User: The target is a YhcH/YjgK/YiaL family protein from Vibrio.

Target sequence: MFTGRWDNLQAYPYIKKNLKHIIQQALKVIEEQTEPGNVVLQPDDVWIEMKHVNTDPADGRMFEIHKQFIDVHVLLAGEEYMGFAHDELVVEDLSLVEHDVYFGSSREGRYVLMKPGELAVFFPGEVHKPQCHLGEASVSLRKAVIKIRQSILQQEQ

Starting binder: DIRKLRRKFQVPADDITMEDLERMIELADEDDDALDALFDRFLGPVDDDDEDSEFLARRQKSLRRFFRRALRRLARERRQ

Folding the sequences together gives this model.
């Protein structure tokens, strides 16, 4: 799990160069895209989900993991709490497993406040719960999620 | 549970309300075209041509199949 600013991505030396490159390519598309929708960068392997959504109460959302894809959450407007946990997900719902989504619970859930200009990266197996609010009021968000198949980052060269 | 189903609509379109979901349940066994119009709004339209995004089209069709099945299940439970 990683959080940072996308305008400072070069300052994070522990993130692989090919992952940074894909995120930077995606960020250029995100800056130009004004409508919700999906934008393919690499068929089957990399796409962007542009979203206009509202936050939910944190205790009303499920924790999730992915096993094949990296999630890169990019916040363009609004504020959200990103739930995360360091323990393994207790898997409780497999209804979307064909879409690489495993829902469940964690006893050690924590939350980080995300602001516009920030991104959060969740690797396969990392427990996360995006799109939360901790107060009483729902918050309107404009955000993007970059989906990156982890296996393309493991190619030789 | 209808609230759990709502939260699985983590898609690029407009936020789905409980009222929208109730309408989808009513349409689930009644009107496939009307239900597809709501899916276009909340899951995004399916690109029906052989574009470079065949993967996204297959993914959206699979998601629609999942949600239609779940909505039909809820509709039948409510008639009992």
């Amino acid at each position: 799990m990683f959080t940072g600013r996308w305008d400072n991505l070069q300052a994070y030396p522990y993130i692989k160069k090919n992952l940074k490159h894909i995120i930077q390519q995606a960020l250029k598309v995100i800056e130009e895209q004004t409508e919700p929708g999906n934008v393919v960068l690499q068929p089957d392997d990399v796409w962007i989900e542009m979203k206009h959504v509202n936050t939910d109460p944190a205790d009303g959302r499920m924790f999730e993991i992915h096993k094949q894809f990296i999630d890169v959450h990019v916040l363009l407007a609004g504020e959200e709490y990103m739930g995360f946990a360091h323990d393994e997900l207790v898997v409780e719902d497999l209804s979307l497993v064909e879409h690489d989504v495993y829902f469940g619970s964690s006893r050690e859930g924590r939350y980080v406040l995300m602001k516009p200009g920030e991104l959060a990266v969740f690797f396969p197996g990392e427990v996360h719960k995006p799109q939360c609010h901790l107060g009483e009021a729902s918050v309107s968000l404009r955000k993007a999620v970059i989906k990156i198949r982890q296996s393309i980052l493991q190619q030789e060269q | 549970d209808i609230r759990k189903l709502r939260r699985k609509f983590q898609v690029p379109a407009d936020d789905i309300t409980m009222e929208d979901l109730e309408r989808m349940i009513e349409l689930a066994d009644e009107d496939d075209d009307a239900l597809d119009a709501l899916f276009d709004r909340f899951l995004g339209p399916v690109d029906d041509d052989d574009e470079d995004s065949e993967f996204l089209a297959r993914r959206q069709k699979s998601l629609r199949r999942f949600f239609r099945r779940a909505l039909r299940r809820l509709a039948r439970e409510r008639r009992q």

Model: All the structures and binding effects discussed here are computed predictions, with none measured in a laboratory.

User: Is the binder predicted to bind better with L63V, in its fourth helix?

Model: No, worse. L63 rests against the target's H99, and the valine design has no reliable modelled placement. The shorter side chain may fail to reach the histidine. The starting design remains the reference.

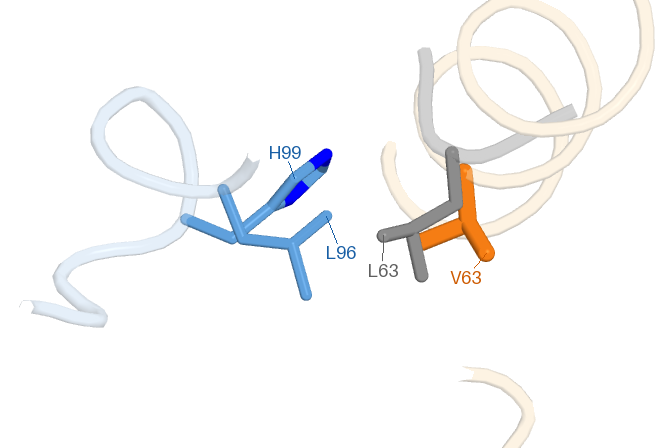
L63V beside the target's L96 and H99, with the old side chain gray, the new one orange and target residues blue. In every panel, a dashed line is a polar contact in that particular model; the text counts only contacts that most of the models share.

User: Does L56I, in the same helix, leave the target more firmly bound in the model?

Model: No, about as firmly, so the reference stays. Leucine lies against the target's V40 and W47, and isoleucine against N38 and V40. A similar hydrophobe seems to serve even without touching W47.

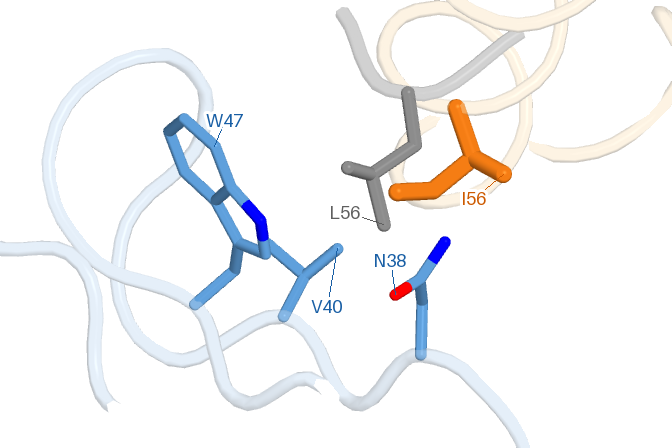
L56I with the target's N38, V40 and W47.

User: Does K8A, in the first helix, weaken the predicted interaction?

Model: Yes, it weakens it. K8 forms a salt bridge with the target's D93, hydrogen bonds to S95 and lies along M62, L96 and F103. Alanine offers neither the charge nor the long carbon chain, and its binding position is uncertain.

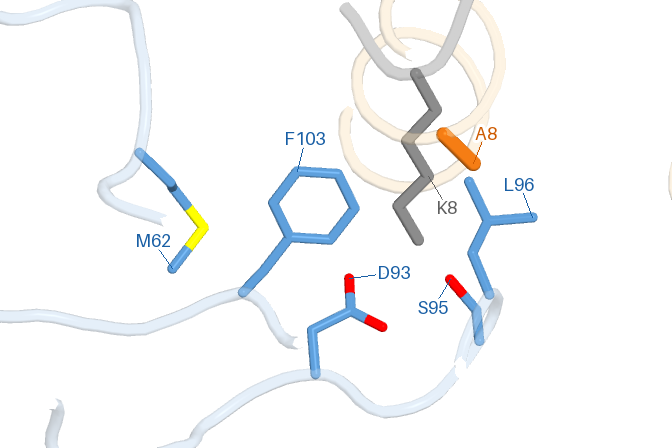
K8A with the target's M62, D93, S95, L96 and F103.

User: How does L56Q affect the computed favourability of binding?

Model: It drops sharply, and the model finds no dependable arrangement for the complex. Polar glutamine is probably a poor partner for the target's V40 and W47, which leucine covers.

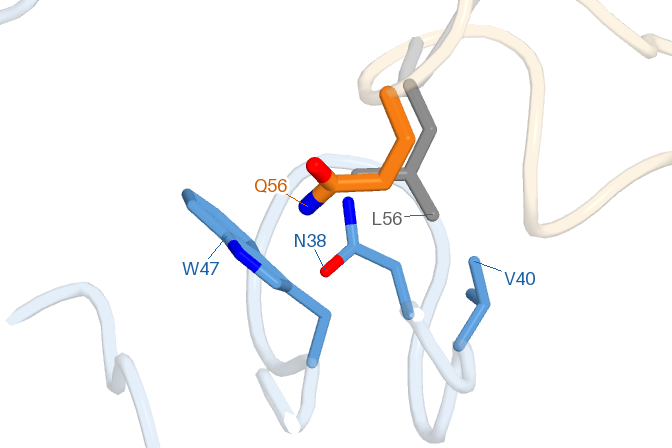
L56Q laid onto the earlier design's pose, with the target's N38, V40 and W47.

User: Is the design with P12Y, in the first helix, expected to be a poorer binder?

Model: No, an equivalent one, and the reference holds. Proline grazes the target's K51, while tyrosine brushes L96, H99 and V101. The binder's R7 replaces K8 against the target's M62, and the binder's D14 meets the target's V53, with no apparent net benefit.

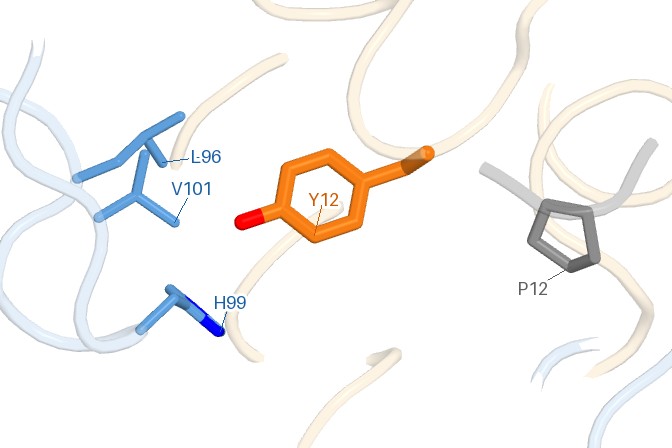
P12Y with the target's L96, H99 and V101, the old binder laid onto the new pose.

User: Does the model show better binding with P12H?

Model: No, about the same, so proline stays. Histidine retains the faint contact with the target's K51 and skims L96, H99 and V101. Like tyrosine, it seems to fit without gripping.

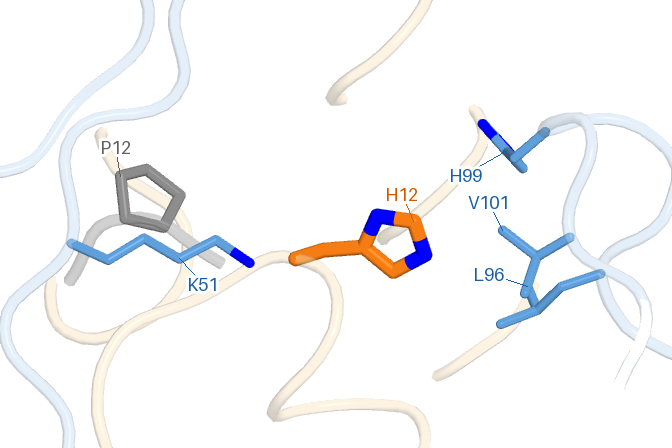
P12H with the target's K51, L96, H99 and V101, the old binder laid onto the new pose.

User: Is the target predicted to be held more firmly with D14N, in the loop after the first helix?

Model: Yes, more firmly, and this design becomes the reference. Aspartate hardly reaches the target's H52, whereas asparagine hydrogen bonds to its backbone and rests against P36. Shedding the negative charge may let the loop settle closer. The binder's R7 also replaces K8 against the target's M62, though that swap brings no gain with P12Y.

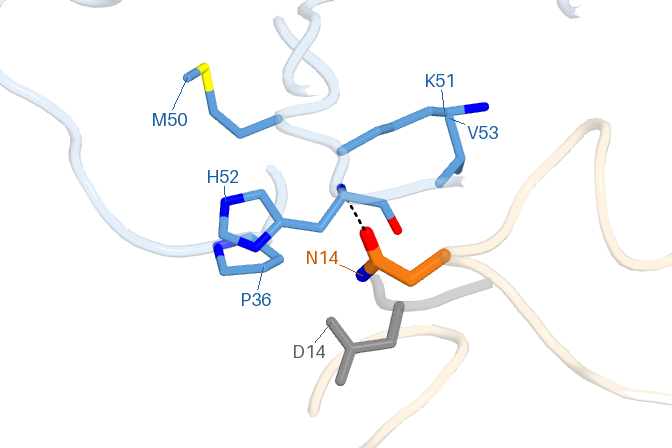
D14N with the target's P36, K51 and H52, the old binder laid onto the new pose.

User: Does K8H weaken the modelled interaction?

Model: Yes, it does. Histidine hydrogen bonds to the target's D93 and S95 and touches L96 and F103, but lysine's salt bridge to D93 is gone. The binder also loses K4's salt bridge to that aspartate and N14's bond to the target's H52. A mostly neutral ring appears an inadequate substitute for a positive charge.

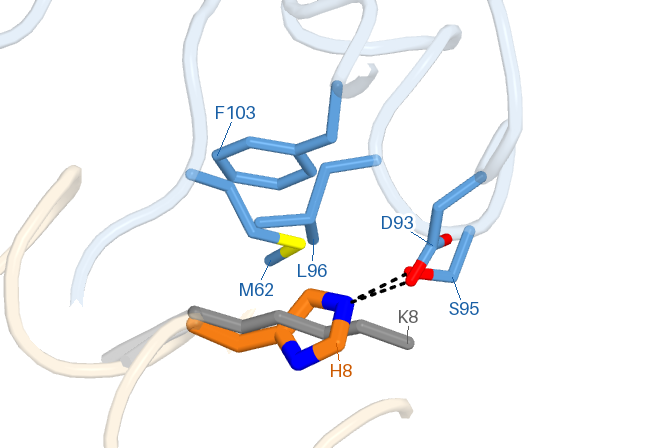
K8H with the target's D93, S95, L96 and F103.

User: What does L63Q do to the predicted favourability of binding?

Model: It goes down. Glutamine keeps leucine's contact with the target's H99 and adds a hydrogen bond to it through the binder's backbone. The binder's R59 also meets H99, while its Q10 loses a bond to the target's R61. These contacts do not clearly explain the decline, though leucine's combination of length and hydrophobicity may matter.

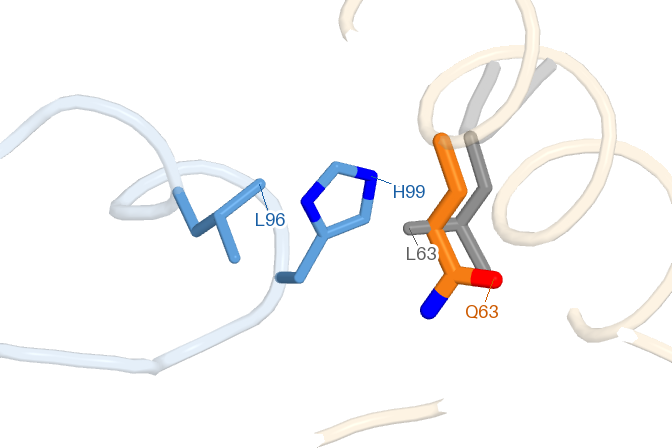
L63Q with the target's L96 and H99.

User: Is the L56A design a poorer binder in the predictions?

Model: Yes, a poorer one. In this reference, leucine covers the target's N38, V40 and W47, while alanine only grazes N38 and V40, suggesting that the patch needs bulk. Elsewhere, the binder's K8 regains the target's M62, and its Q10 loses a hydrogen bond to the target's D56.

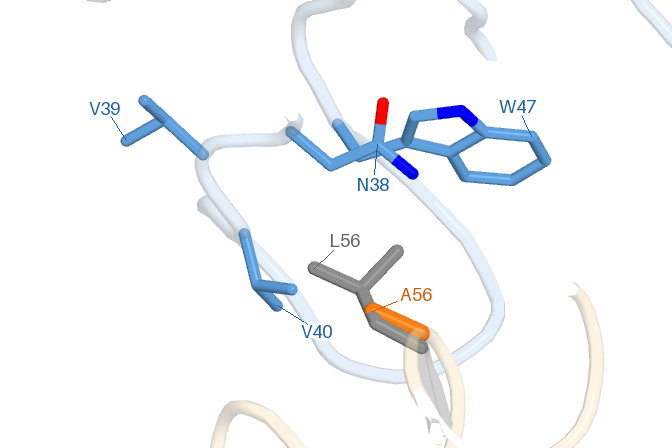
L56A with the target's N38, V40 and W47.

User: Is binding expected to be better with R7Q, in the first helix?

Model: Yes, better, making this the new reference. Arginine hydrogen bonds to the backbone of the target's G60 and leans on G60 and M62. Glutamine instead bonds to the M62 backbone and nestles against R61 and M62. A neutral amide may sit more comfortably beside the positive R61.

The binder's Q10 also gains a backbone bond to the target's K51. The predicted improvement comes despite the binder's K4, Q10 and V11 losing contacts with the target's D93, D56 and F103, respectively.

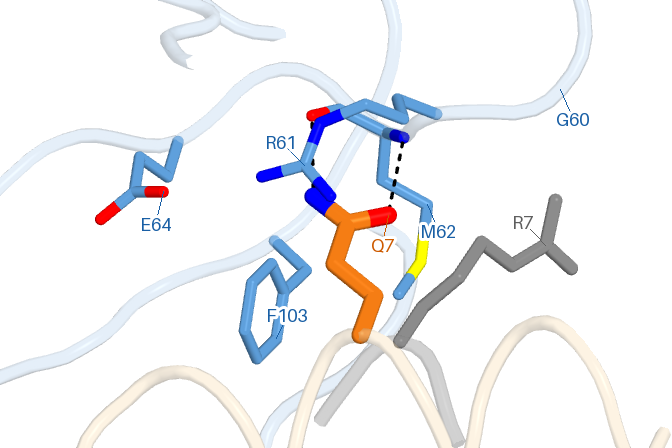
R7Q with the target's G60, R61 and M62.

User: Does L56E give a firmer computed hold on the target?

Model: No, a less firm one. Leucine sits against the target's N38 and V40, but glutamate scarcely touches N38 and leaves V40. The binder's R58 also loses its salt bridge to the target's D44. A charge probably suits this largely nonpolar patch badly.

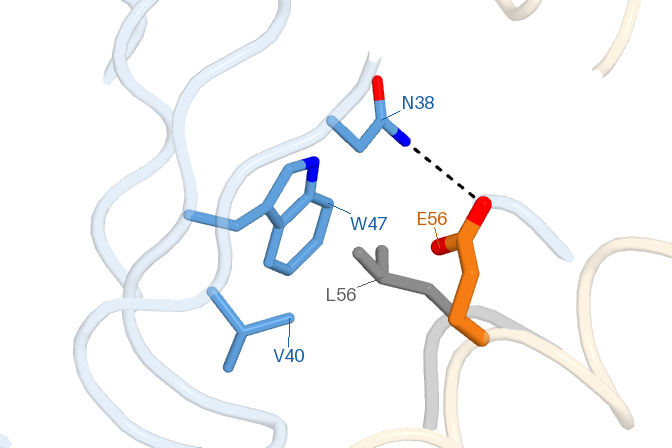
L56E with the target's N38, V40 and W47.

User: Is K8S predicted to weaken the interaction?

Model: Yes, it weakens it. Serine loses lysine's salt bridge to the target's D93 and hydrogen bond to S95, and merely brushes S95, L96 and F103. New contacts from the binder's Q7 and D15 to the target's F103 and N54, respectively, apparently cannot compensate.

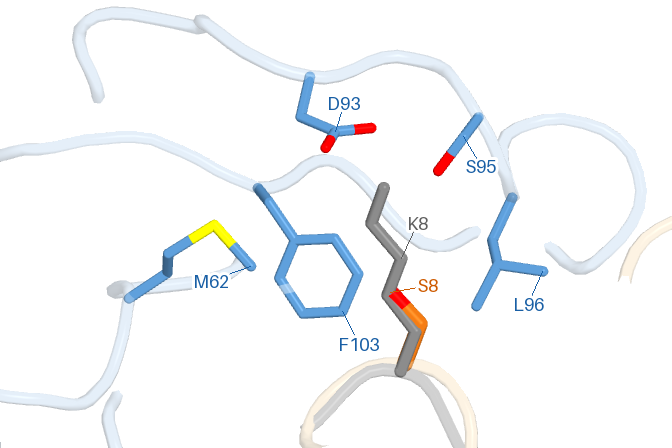
K8S with the target's D93, S95, L96 and F103.

User: How does the modelled favourability of binding respond to N14L?

Model: It is essentially unaffected, so asparagine stays. In this reference, asparagine touches the target's P36 and K51, and leucine keeps only P36. Since leucine serves as well, the earlier gain may owe more to removing aspartate's charge than to a particular hydrogen bond.

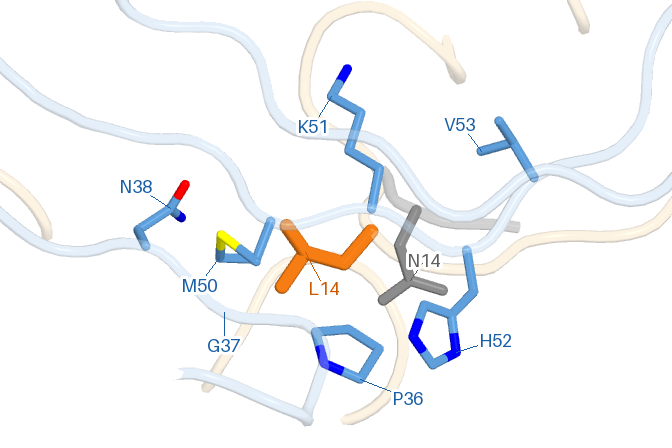
N14L with the target's P36, K51 and H52.

User: Does F55G, in the fourth helix, make a poorer predicted binder?

Model: No, an equivalent one, and the reference is unchanged. Phenylalanine lies against the target's D44 and W47, while glycine just skims D44. The contacts do not explain why losing the whole ring costs so little.

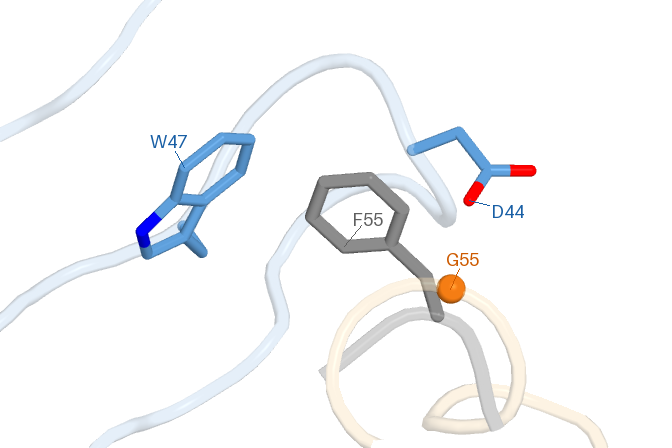
F55G with the target's D44 and W47.

User: Does D52R, also in that helix, give better computed binding?

Model: No, about the same, so aspartate stays. Both side chains touch the target's V40, and arginine adds a hydrogen bond to its backbone. That bond may be too exposed to water to add much.

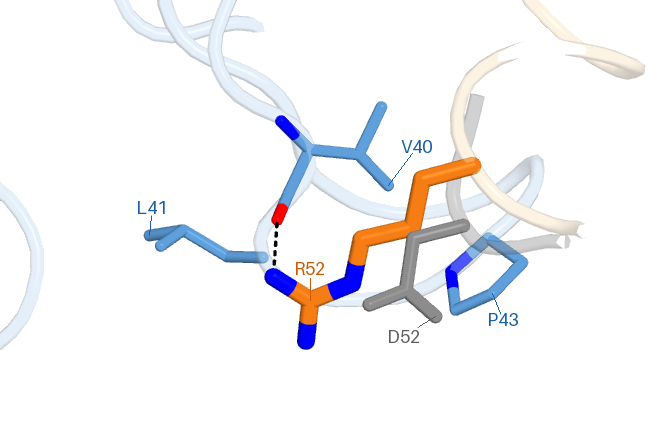
D52R with the target's V40, L41 and P43.

User: Is the target more firmly bound in the model with P12V?

Model: Yes, more firmly, and this becomes the reference. Proline grazes the target's K51, and valine's contacts with E49, K51, L96, H99 and V101 are also light. However, the binder's neighbouring V11 now settles against the target's E64, V101 and F103, while the binder's N14 leaves the target's P36.

Compact valine may help by seating V11 better. Simply removing proline seems insufficient, since tyrosine and histidine bring no gain, although they are judged against an earlier reference.

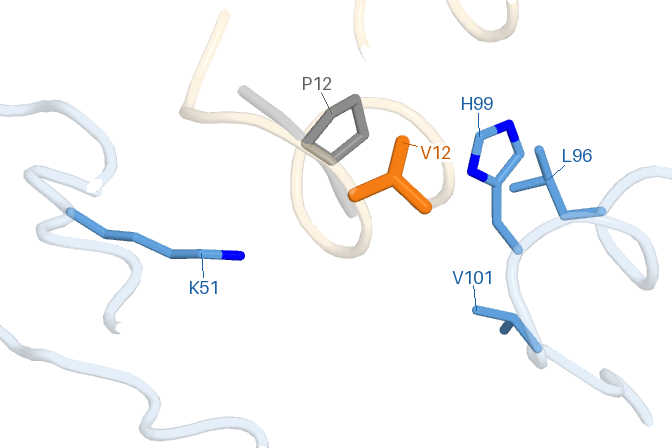
P12V with the target's K51, L96, H99 and V101.

User: Which design is best overall?

Model: The one carrying D14N, R7Q and P12V. It is predicted to bind far better than the starting design, and its interface is modelled with confidence.

Final binder: DIRKLRQKFQVVANDITMEDLERMIELADEDDDALDALFDRFLGPVDDDDEDSEFLARRQKSLRRFFRRALRRLARERRQ

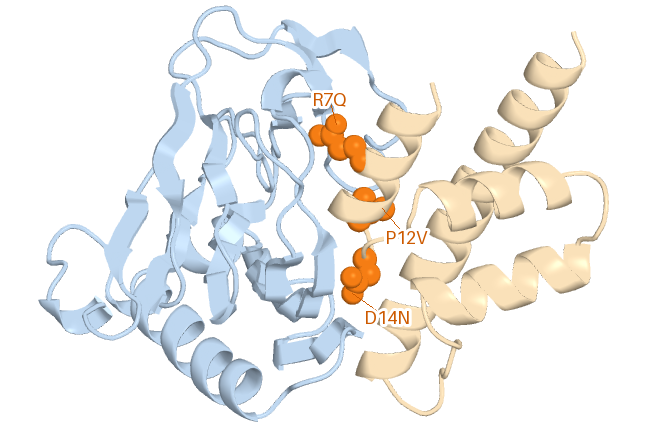
The final complex, with the target pale blue, the binder pale orange and the side chains that differ from the start as orange spheres.

User: What does this target want from a binder?

Model: In the binder's first helix, the predictions favor lysine at position 8, with a charge for the target's D93 and a long chain for L96 and F103. They prefer glutamine to arginine at 7, beside the target's R61 and M62, and valine to proline at 12. In the following loop, they favor an uncharged residue at 14. This stretch also hydrogen bonds along the target's M50 to N54, often through backbone atoms.

In the fourth helix, they favor leucine or isoleucine at 56, against the target's V40, and leucine at 63, against H99. Binder positions 52 and 55 appear more tolerant, though each has only one substitution behind that reading.

The changes to avoid, by these predictions, are shortening or neutralising the binder's K8, putting a tiny, polar or acidic side chain at 56, and replacing L63 with valine or glutamine.